Side-chain preferences of a minibinder against a Synechococcaceae cupin

An isoleucine marks the site on this target, a cupin from Synechococcaceae. It sits on a strand whose backbone is available for pairing, beside a patch of leucine, valine and phenylalanine side chains.

Target sequence: MNHNLHQAEDLVQLFINMLQPGTYVRPHRHVRSGKGSGFECFVVLQGAVGLLLMNQEGEITQKECLDAGGPLRGIELAENQVHTLVALEDDTVIFELKQGPYQPASDKDFLPGFPVELTPEARDQERRWRDLFRPSGDN

Starting minibinder, 69 residues: SNKKEYSAKFSGTKKEGLRMLDELIKFFKELYEAYPSEDIEDLIKALKLIRKEVAESKTDEPQRVRVTV

Structure prediction before any mutation:
């Protein structure tokens, strides 16, 4: 029953991941879109996520707090939208749906100029991003 | 129309994965009632198949699961 899988444009990828504050996600996008859509859908099932949207230069163009309790629990991202996210609460769980073809070599659409995972620079970057979602009370 | 392959990956335990799958199925069932579509219906079917495979798995560790709907 796998004959249809050779038409890769119909492949749908579902991710259910637990994230912790401090987990670094490299800014990325889908650069390939065959005939299908490259959109993504995020839904927060537990905890809260700070979502950062970026332009191609790595400048933050929009930030959204997604929270399992609302008011915003999920979001749809347009094709080619560069994004990253940080966990705002312990044991945050996110569902991610990606639609479109999977191409292993080209599926790595990381935005240049950001740290590689598991480095001190990545840890510092994630902390700075997470701080963007702190309440302004700052005392 | 052509069948689709769904691929899911979990980063939590089996028990946590089953709970999250139940919440996700509930979420999309409610979405379907508000906005019926074949794509949402297929997603719900895929999530149910994924849940069944996870529940029947003999490992307690998260895994990648593939189903076709």
């Amino acid at each position: 029953m796998n004959h249809n899988l050779h038409q890769a444009e119909d492949l749908v990828q579902l991710f259910i991941n637990m994230l912790q504050p401090g987990t670094y996600v490299r800014p990325h996008r889908h650069v390939r879109s065959g005939k299908g859509s490259g959109f993504e859908c995020f839904v927060v099932l537990q905890g809260a996520v700070g979502l950062l949207l970026m332009n191609q230069e790595g400048e933050i163009t929009q930030k959204e707090c997604l929270d399992a309790g609302g008011p915003l629990r999920g979001i749809e991202l347009a094709e080619n939208q560069v994004h990253t996210l940080v966990a705002l609460e312990d044991d945050t769980v996110i569902f991610e749906l990606k639609q479109g073809p999977y191409q292993p070599a080209s599926d790595k659409d990381f935005l240049p100029g950001f740290p590689v995972e598991l480095t001190p620079e990545a840890r510092d970057q994630e902390r700075r991003w997470r701080d963007l979602f702190r309440p302004s009370g700052d005392n | 129309s052509n069948k689709k392959e769904y691929s899911a990956k979990f980063s939590g335990t089996k028990k946590e994965g089953l709970r999250m799958l139940d919440e996700l199925i509930k979420f999309f069932k409610e979405l379907y009632e508000a906005y019926p579509s074949e794509d949402i219906e297929d997603l719900i079917k895929a999530l149910k198949l994924i849940r069944k495979e996870v529940a029947e798995s003999k490992t307690d560790e998260p895994q990648r699961v593939r189903v076709t709907v």

Every structure and outcome here was computed, with no experiment behind any verdict. In the starting model, the binder's first strand paired with target Val12, Leu14 and that isoleucine, Ile16. Its first helix laid Met20, Leu24, Phe27 and Phe28 over target Ile16, Val43, Leu45, Arg73, Val93 and Phe95. All substitutions were in the binder, and each mutant was compared with the parent, meaning the best design up to that point.

1. Leucine in place of Tyr6 was predicted to be harmful. From the first strand, the tyrosine had rested against target Val12 and Leu14. The mutant could not be placed reliably on the target, so its contacts were unknown, but a branched aliphatic side chain may have covered that pair less well than a flat ring.

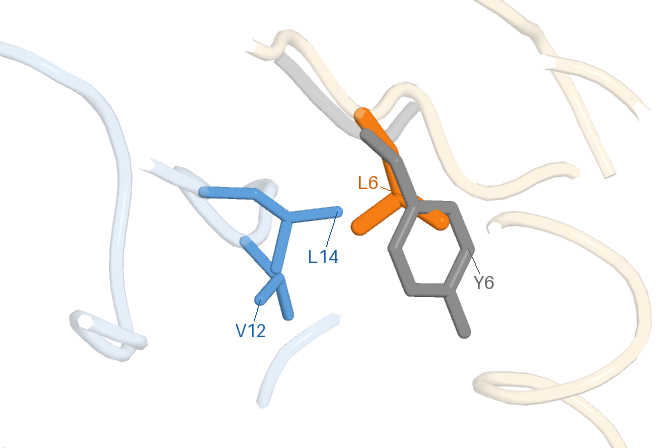
Leucine in place of Tyr6, with the old side chain gray, the new one orange, and target Val12 and Leu14 blue. Here and below, any dashes link polar atoms that lie close in one sampled model; some don't hold up in repeat predictions, and the text doesn't count them.

2. Lysine in place of Tyr6, tyrosine in place of Glu16 and tryptophan in place of Met20 were together disfavored by the calculation. No dependable binding arrangement emerged. Binder Glu16 had made no consistent contact, whereas Met20 had nestled against target Ile16, Leu45 and Val93. Crowding there, or losing the ring at position 6, could have been responsible.

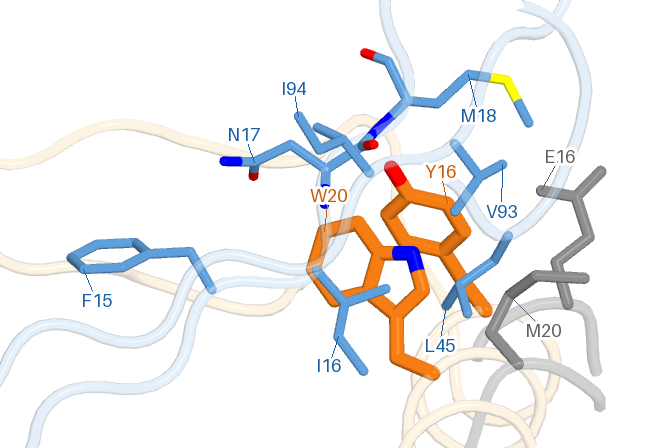
Tryptophan in place of Met20 and tyrosine in place of Glu16, overlaid on the parent's pose near target Ile16, Leu45 and Val93.

3. A mutant with arginine in place of Tyr6, lysine in place of Ser11 and asparagine in place of Leu24 was disfavored, and its position on the target was uncertain. Binder Leu24 had covered target Leu45 and Phe95, while Ser11 had only grazed the surface. Turning the packing residues at 6 and 24 polar was a plausible cause, though neither change was isolated.

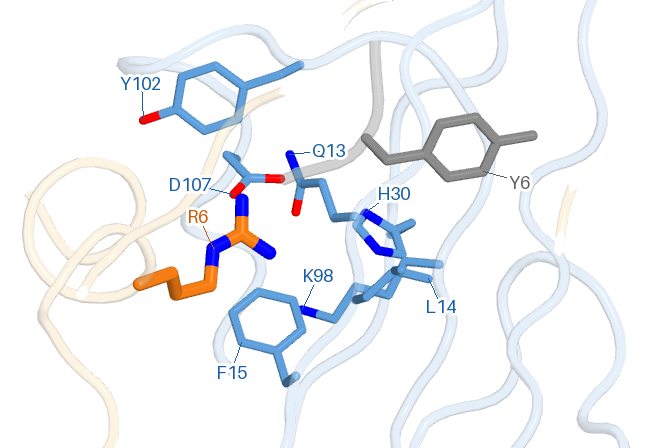
Arginine in place of Tyr6, overlaid on the parent's pose near target Gln13, Leu14, Phe15 and Tyr102.

4. Combining glycine in place of Ser11, lysine in place of Arg19 and isoleucine in place of Leu49 was predicted to be harmful. Binder Arg19 had hydrogen-bonded to target Gln46, and Leu49, in the second helix, had no lasting contact. Glycine may have loosened the loop after the first strand, but without a trustworthy model of the complex the cause stayed open.

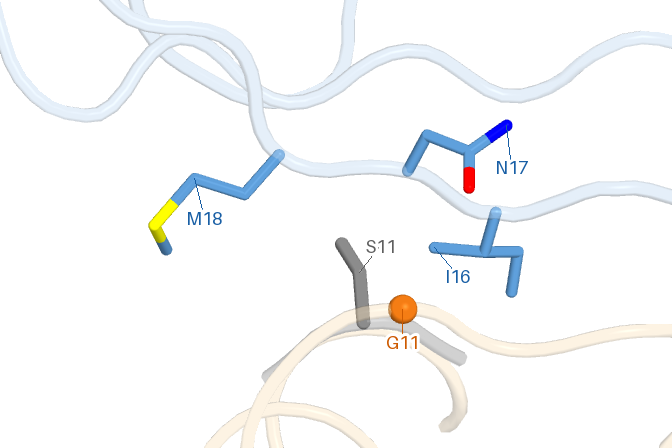
Glycine in place of Ser11, beside target Ile16, Asn17 and Met18.

5. Asparagine in place of Lys9 was predicted to be harmless, with no gain, so the parent stayed. The lysine's backbone had bonded to target Leu14 and Ile16. As the binder shifted, asparagine kept the first bond, lost the second and leaned on target Phe15, changes that may have cancelled out.

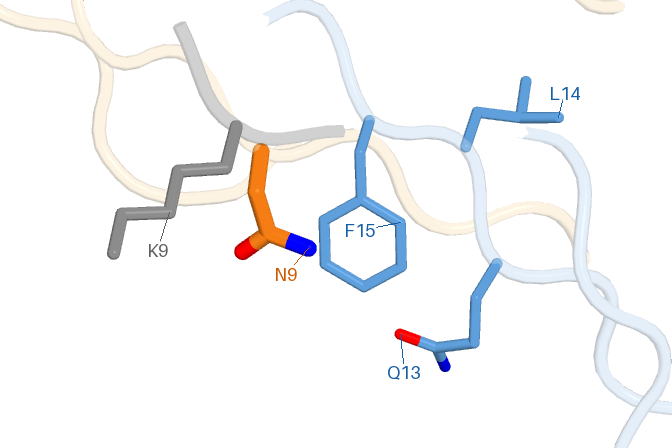
Asparagine in place of Lys9, beside target Gln13, Leu14 and Phe15.

6. Glutamate in place of Lys9, with leucine in place of Glu23, was strongly favored by the calculation, and this mutant became the parent. Glu9 preserved the strand pairing and added contact with target Phe15. In the first helix, where Glu23 had found no steady partner, leucine settled onto target Leu45, Gln46 and Val93. Binder Phe27 also reached target Leu45, although Arg19 lost its bond to target Gln46 and Leu43 left target Leu97. Covering more of the nonpolar patch was the likeliest benefit, but the two substitutions shared the credit.

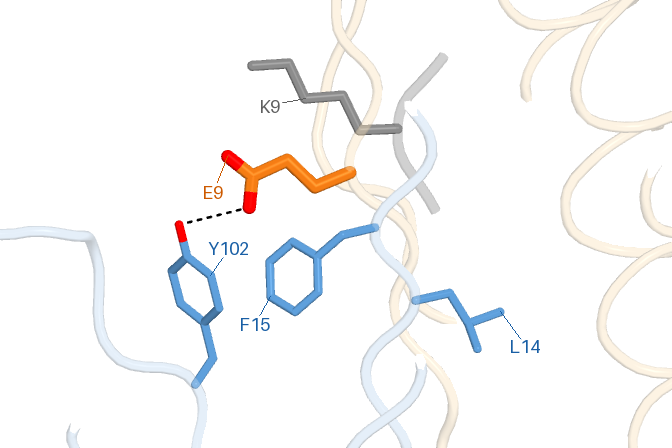
Glutamate in place of Lys9, beside target Leu14, Phe15 and Tyr102.

7. Phenylalanine in place of Tyr6, glutamate in place of Ser7 and isoleucine in place of Phe10 were predicted to be very helpful as a set, and all were carried forward. Phe6 met target Val12 and Leu14, where the parent's tyrosine had met only Val12. Glu7 added contact with target Leu11, while Ile10 merely brushed target Ile16. Binder Ser11 gained a backbone bond to that isoleucine and contact with target Asn17. A smaller residue at 10 may have let the pairing extend, though it was not tested alone.

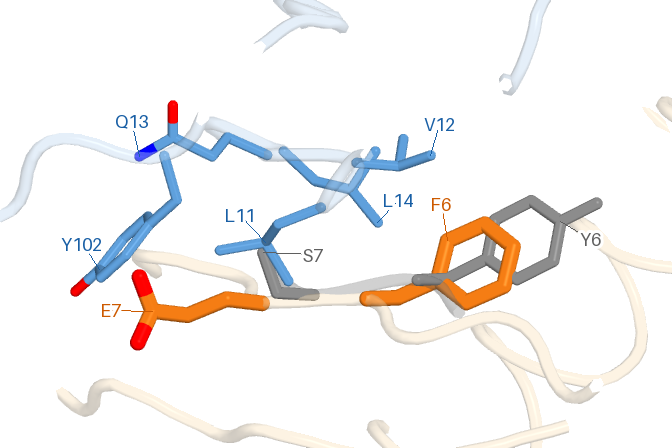
Glutamate in place of Ser7 and phenylalanine in place of Tyr6, beside target Leu11, Val12 and Leu14.

8. With lysine in place of Glu5, arginine in place of Ser11 and alanine in place of Met20, the design was disfavored. Position 5 kept its backbone bond to target Val12, but Arg11 lacked the serine's additional bonds to the backbone of target Ile16 and Met18. Methionine had spanned target Ile16, Asn17, Met18 and Val93, whereas alanine reached only Ile16, and binder Leu23 also came off Val93. Thinner packing under the helix probably contributed.

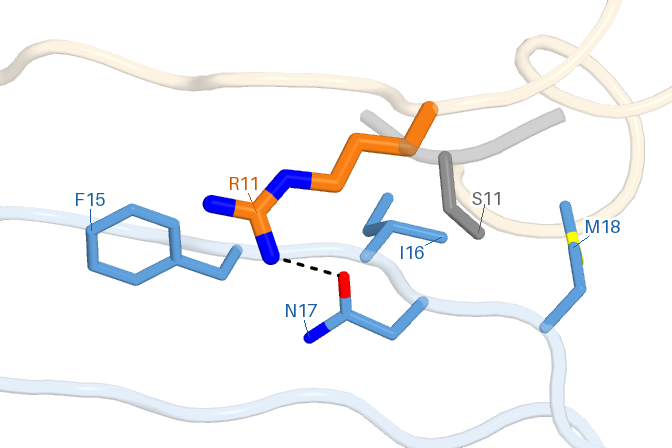
Arginine in place of Ser11, beside target Ile16, Asn17 and Met18.

9. Leucine in place of Ser11 and tyrosine in place of Arg64 were jointly predicted to be harmful. Leu11 retained the backbone pairing and still touched target Asn17, but its larger side chain could make no hydrogen bonds. Position 64, in the second strand, skimmed target Tyr102 before and after. Suspicion therefore fell on the loop substitution, without proof.

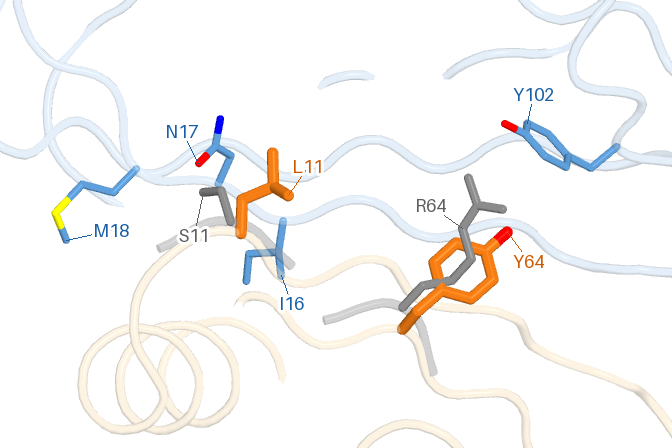
Leucine in place of Ser11 and tyrosine in place of Arg64, with target Ile16, Asn17, Met18 and Tyr102.

10. Tyrosine in place of Lys4, tyrosine in place of Phe6 and leucine in place of Ala8 gave a mutant that the calculation disfavored. Tyr4 lightly touched target Asp10, and Tyr6 kept the phenylalanine's partners. Leu8 extended beyond target Leu14 to Phe15 and Ile16, and binder Ile10 also closed on Ile16. The contacts grew, so they did not explain the result.

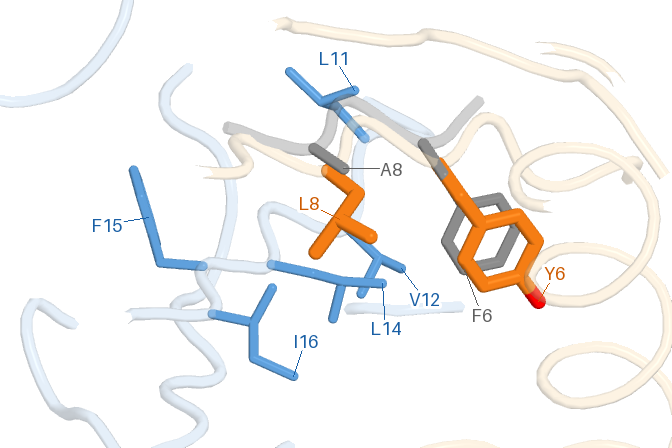
Tyrosine in place of Phe6 and leucine in place of Ala8, beside target Val12, Leu14, Phe15 and Ile16.

11. Asparagine in place of Leu23 was predicted to be harmful. The leucine's packing against target Leu45, Gln46 and Val93 gave way to hydrogen bonds with target Arg73 and the Leu45 backbone, and neighboring contacts rearranged. As a lone substitution, it suggested that polar bonds here did not repay the loss of nonpolar cover.

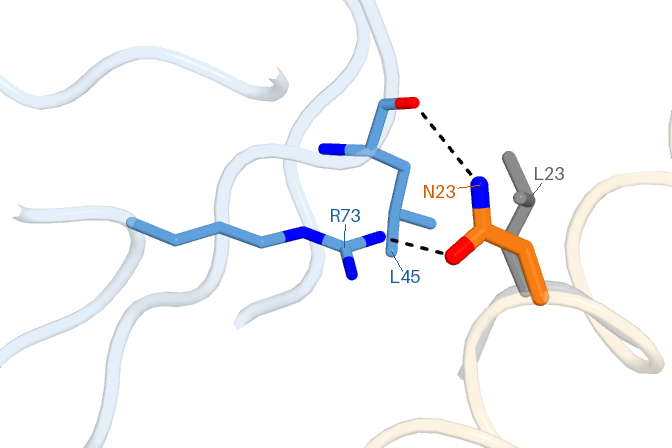
Asparagine in place of Leu23, with the parent overlaid on the mutant's pose near target Leu45 and Arg73.

12. Serine in place of Glu7 came out as harmless in the calculation, leaving the parent unchanged. The backbone bonds to target Val12 and Leu14 survived, although position 7 lost touch with target Leu11 and binder Ala8 with target Leu14. This position seemed to work mainly through its backbone, so the gain in mutant 7 probably owed more to the other substitutions.

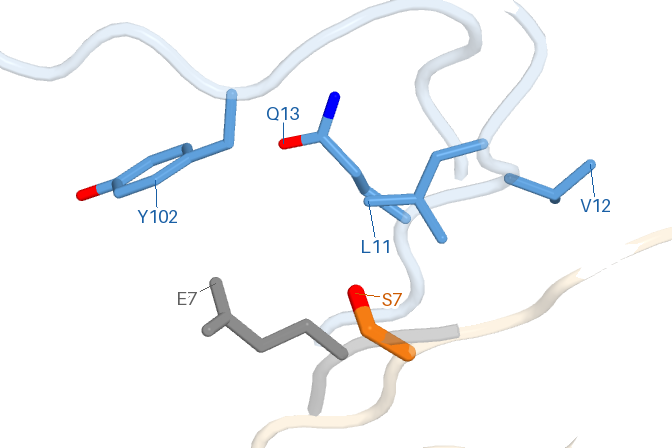
Serine in place of Glu7, beside target Leu11, Val12, Gln13 and Tyr102.

13. Leucine in place of Glu7, leucine in place of Ser11 and aspartate in place of Phe27 were strongly disfavored, and no credible complex was obtained. The phenylalanine had lain across target Val43, Leu45 and Arg73. A short, charged side chain would cover that surface poorly and be costly to bury, though Leu11 had also appeared in an earlier disfavored mutant.

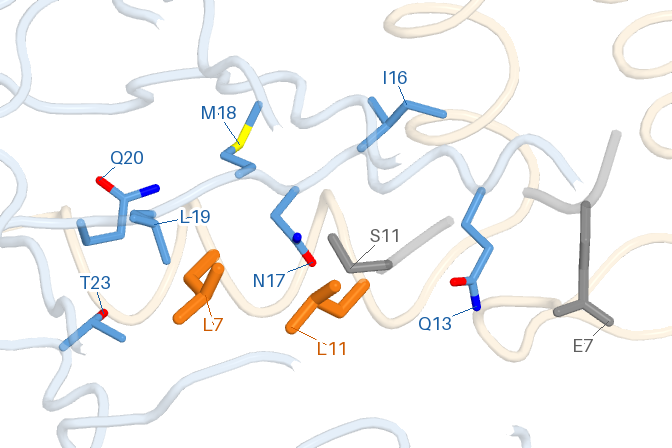
Leucines in place of Glu7 and Ser11, overlaid on the parent's pose near target Gln13, Ile16, Asn17 and Met18.

14. Alanine in place of Leu24 was predicted to be helpful, and the mutant became the parent. Leucine had touched target Ile16, Leu45 and Phe95, while alanine touched only Phe95. Meanwhile, binder Ile10 and Leu21 gained contact with target Ile16. A small, nonpolar, helix-friendly residue may have let its neighbors seat more closely, a role less suited to the polar asparagine of mutant 3.

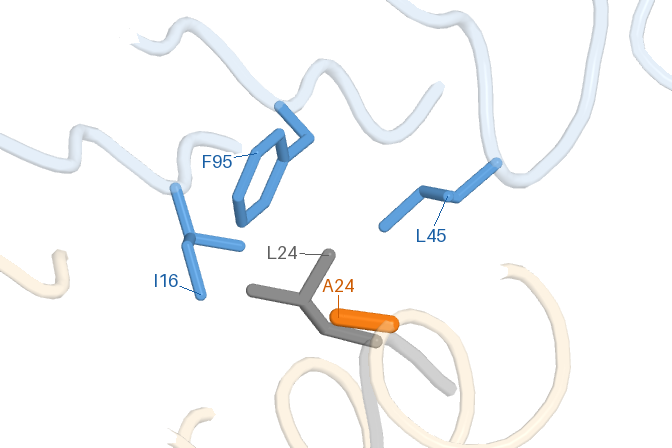
Alanine in place of Leu24, beside target Ile16, Leu45 and Phe95.

15. Arginine in place of Glu7 and aspartate in place of Ser11 were predicted to be neutral and were not adopted. Arg7 kept the strand pairing and met target Leu11. Asp11 retained the backbone bond to target Ile16 and contact with Asn17, but lost the serine's other hydrogen bonds. Unless the substitutions offset each other, those bonds were dispensable.

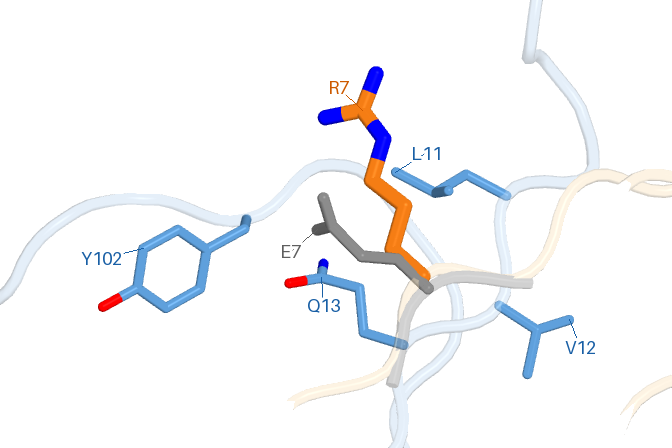
Arginine in place of Glu7, beside target Leu11, Val12, Gln13 and Tyr102.

16. Tyrosine in place of Glu5, tyrosine in place of Glu9 and valine in place of Arg66 were neither favored nor disfavored, and the parent stood. Tyr5 traded target Ala8 for target Leu5 and Leu11, Tyr9 stayed against target Phe15, and binder Glu7 gained a bond to target Gln13. Val66 gave up only glancing contacts. The backbone pairing was unchanged, which may explain the tolerance.

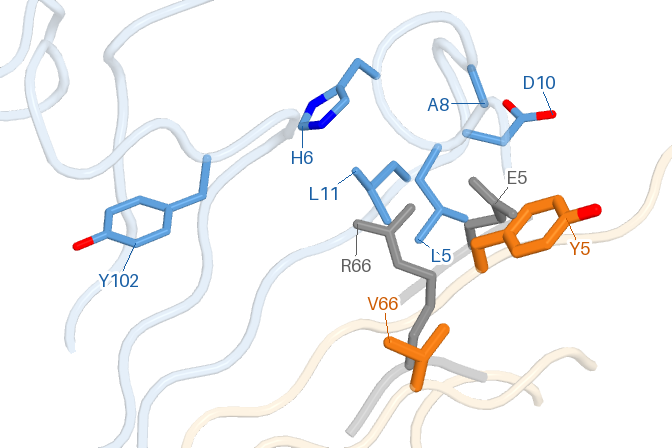
Tyrosine in place of Glu5 and valine in place of Arg66, with target Leu5, Ala8, Leu11 and Tyr102.

The best design overall was mutant 14, strongly favored over the start and modelled with a confident interface. It carried Phe6, Glu7, Glu9, Ile10, Leu23 and Ala24.

Final sequence: SNKKEFEAEISGTKKEGLRMLDLAIKFFKELYEAYPSEDIEDLIKALKLIRKEVAESKTDEPQRVRVTV

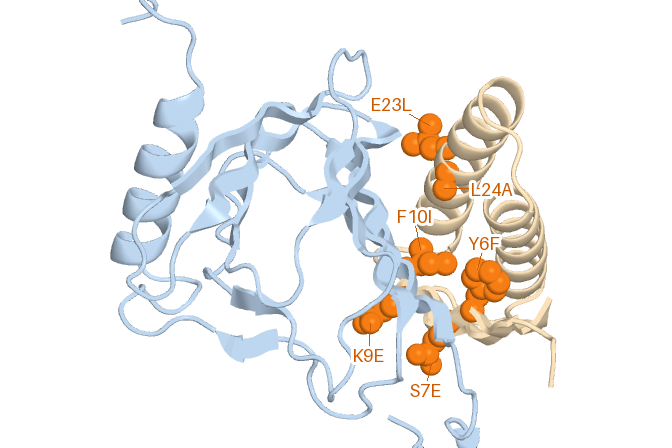
The whole final complex, with the target pale blue, the binder pale orange and side chains that differ from the start as orange spheres.

The predictions favored a binder strand paired with target Val12, Leu14 and Ile16 through the backbone of positions 5, 7, 9 and 11. The first three accepted varied side chains, while 11 fared best with short polar ones, serine or aspartate. Between them, the preferred pattern was an aromatic ring at 6, alanine at 8 and isoleucine at 10, although much of this evidence came from combined substitutions.

Over the target's nonpolar patch, the predictions favored a helix with methionine at 20, leucine at 23, a small alanine at 24 and phenylalanine at 27. Binder Leu21, Phe28 and Leu43 added packing but were never varied. The clearest things to avoid were leucine at 6 and a polar residue at 23. Less certainly, the calculation disfavored charge at 6 or 27, asparagine at 24, alanine or tryptophan at 20, bulk at 8, and glycine or large side chains at 11.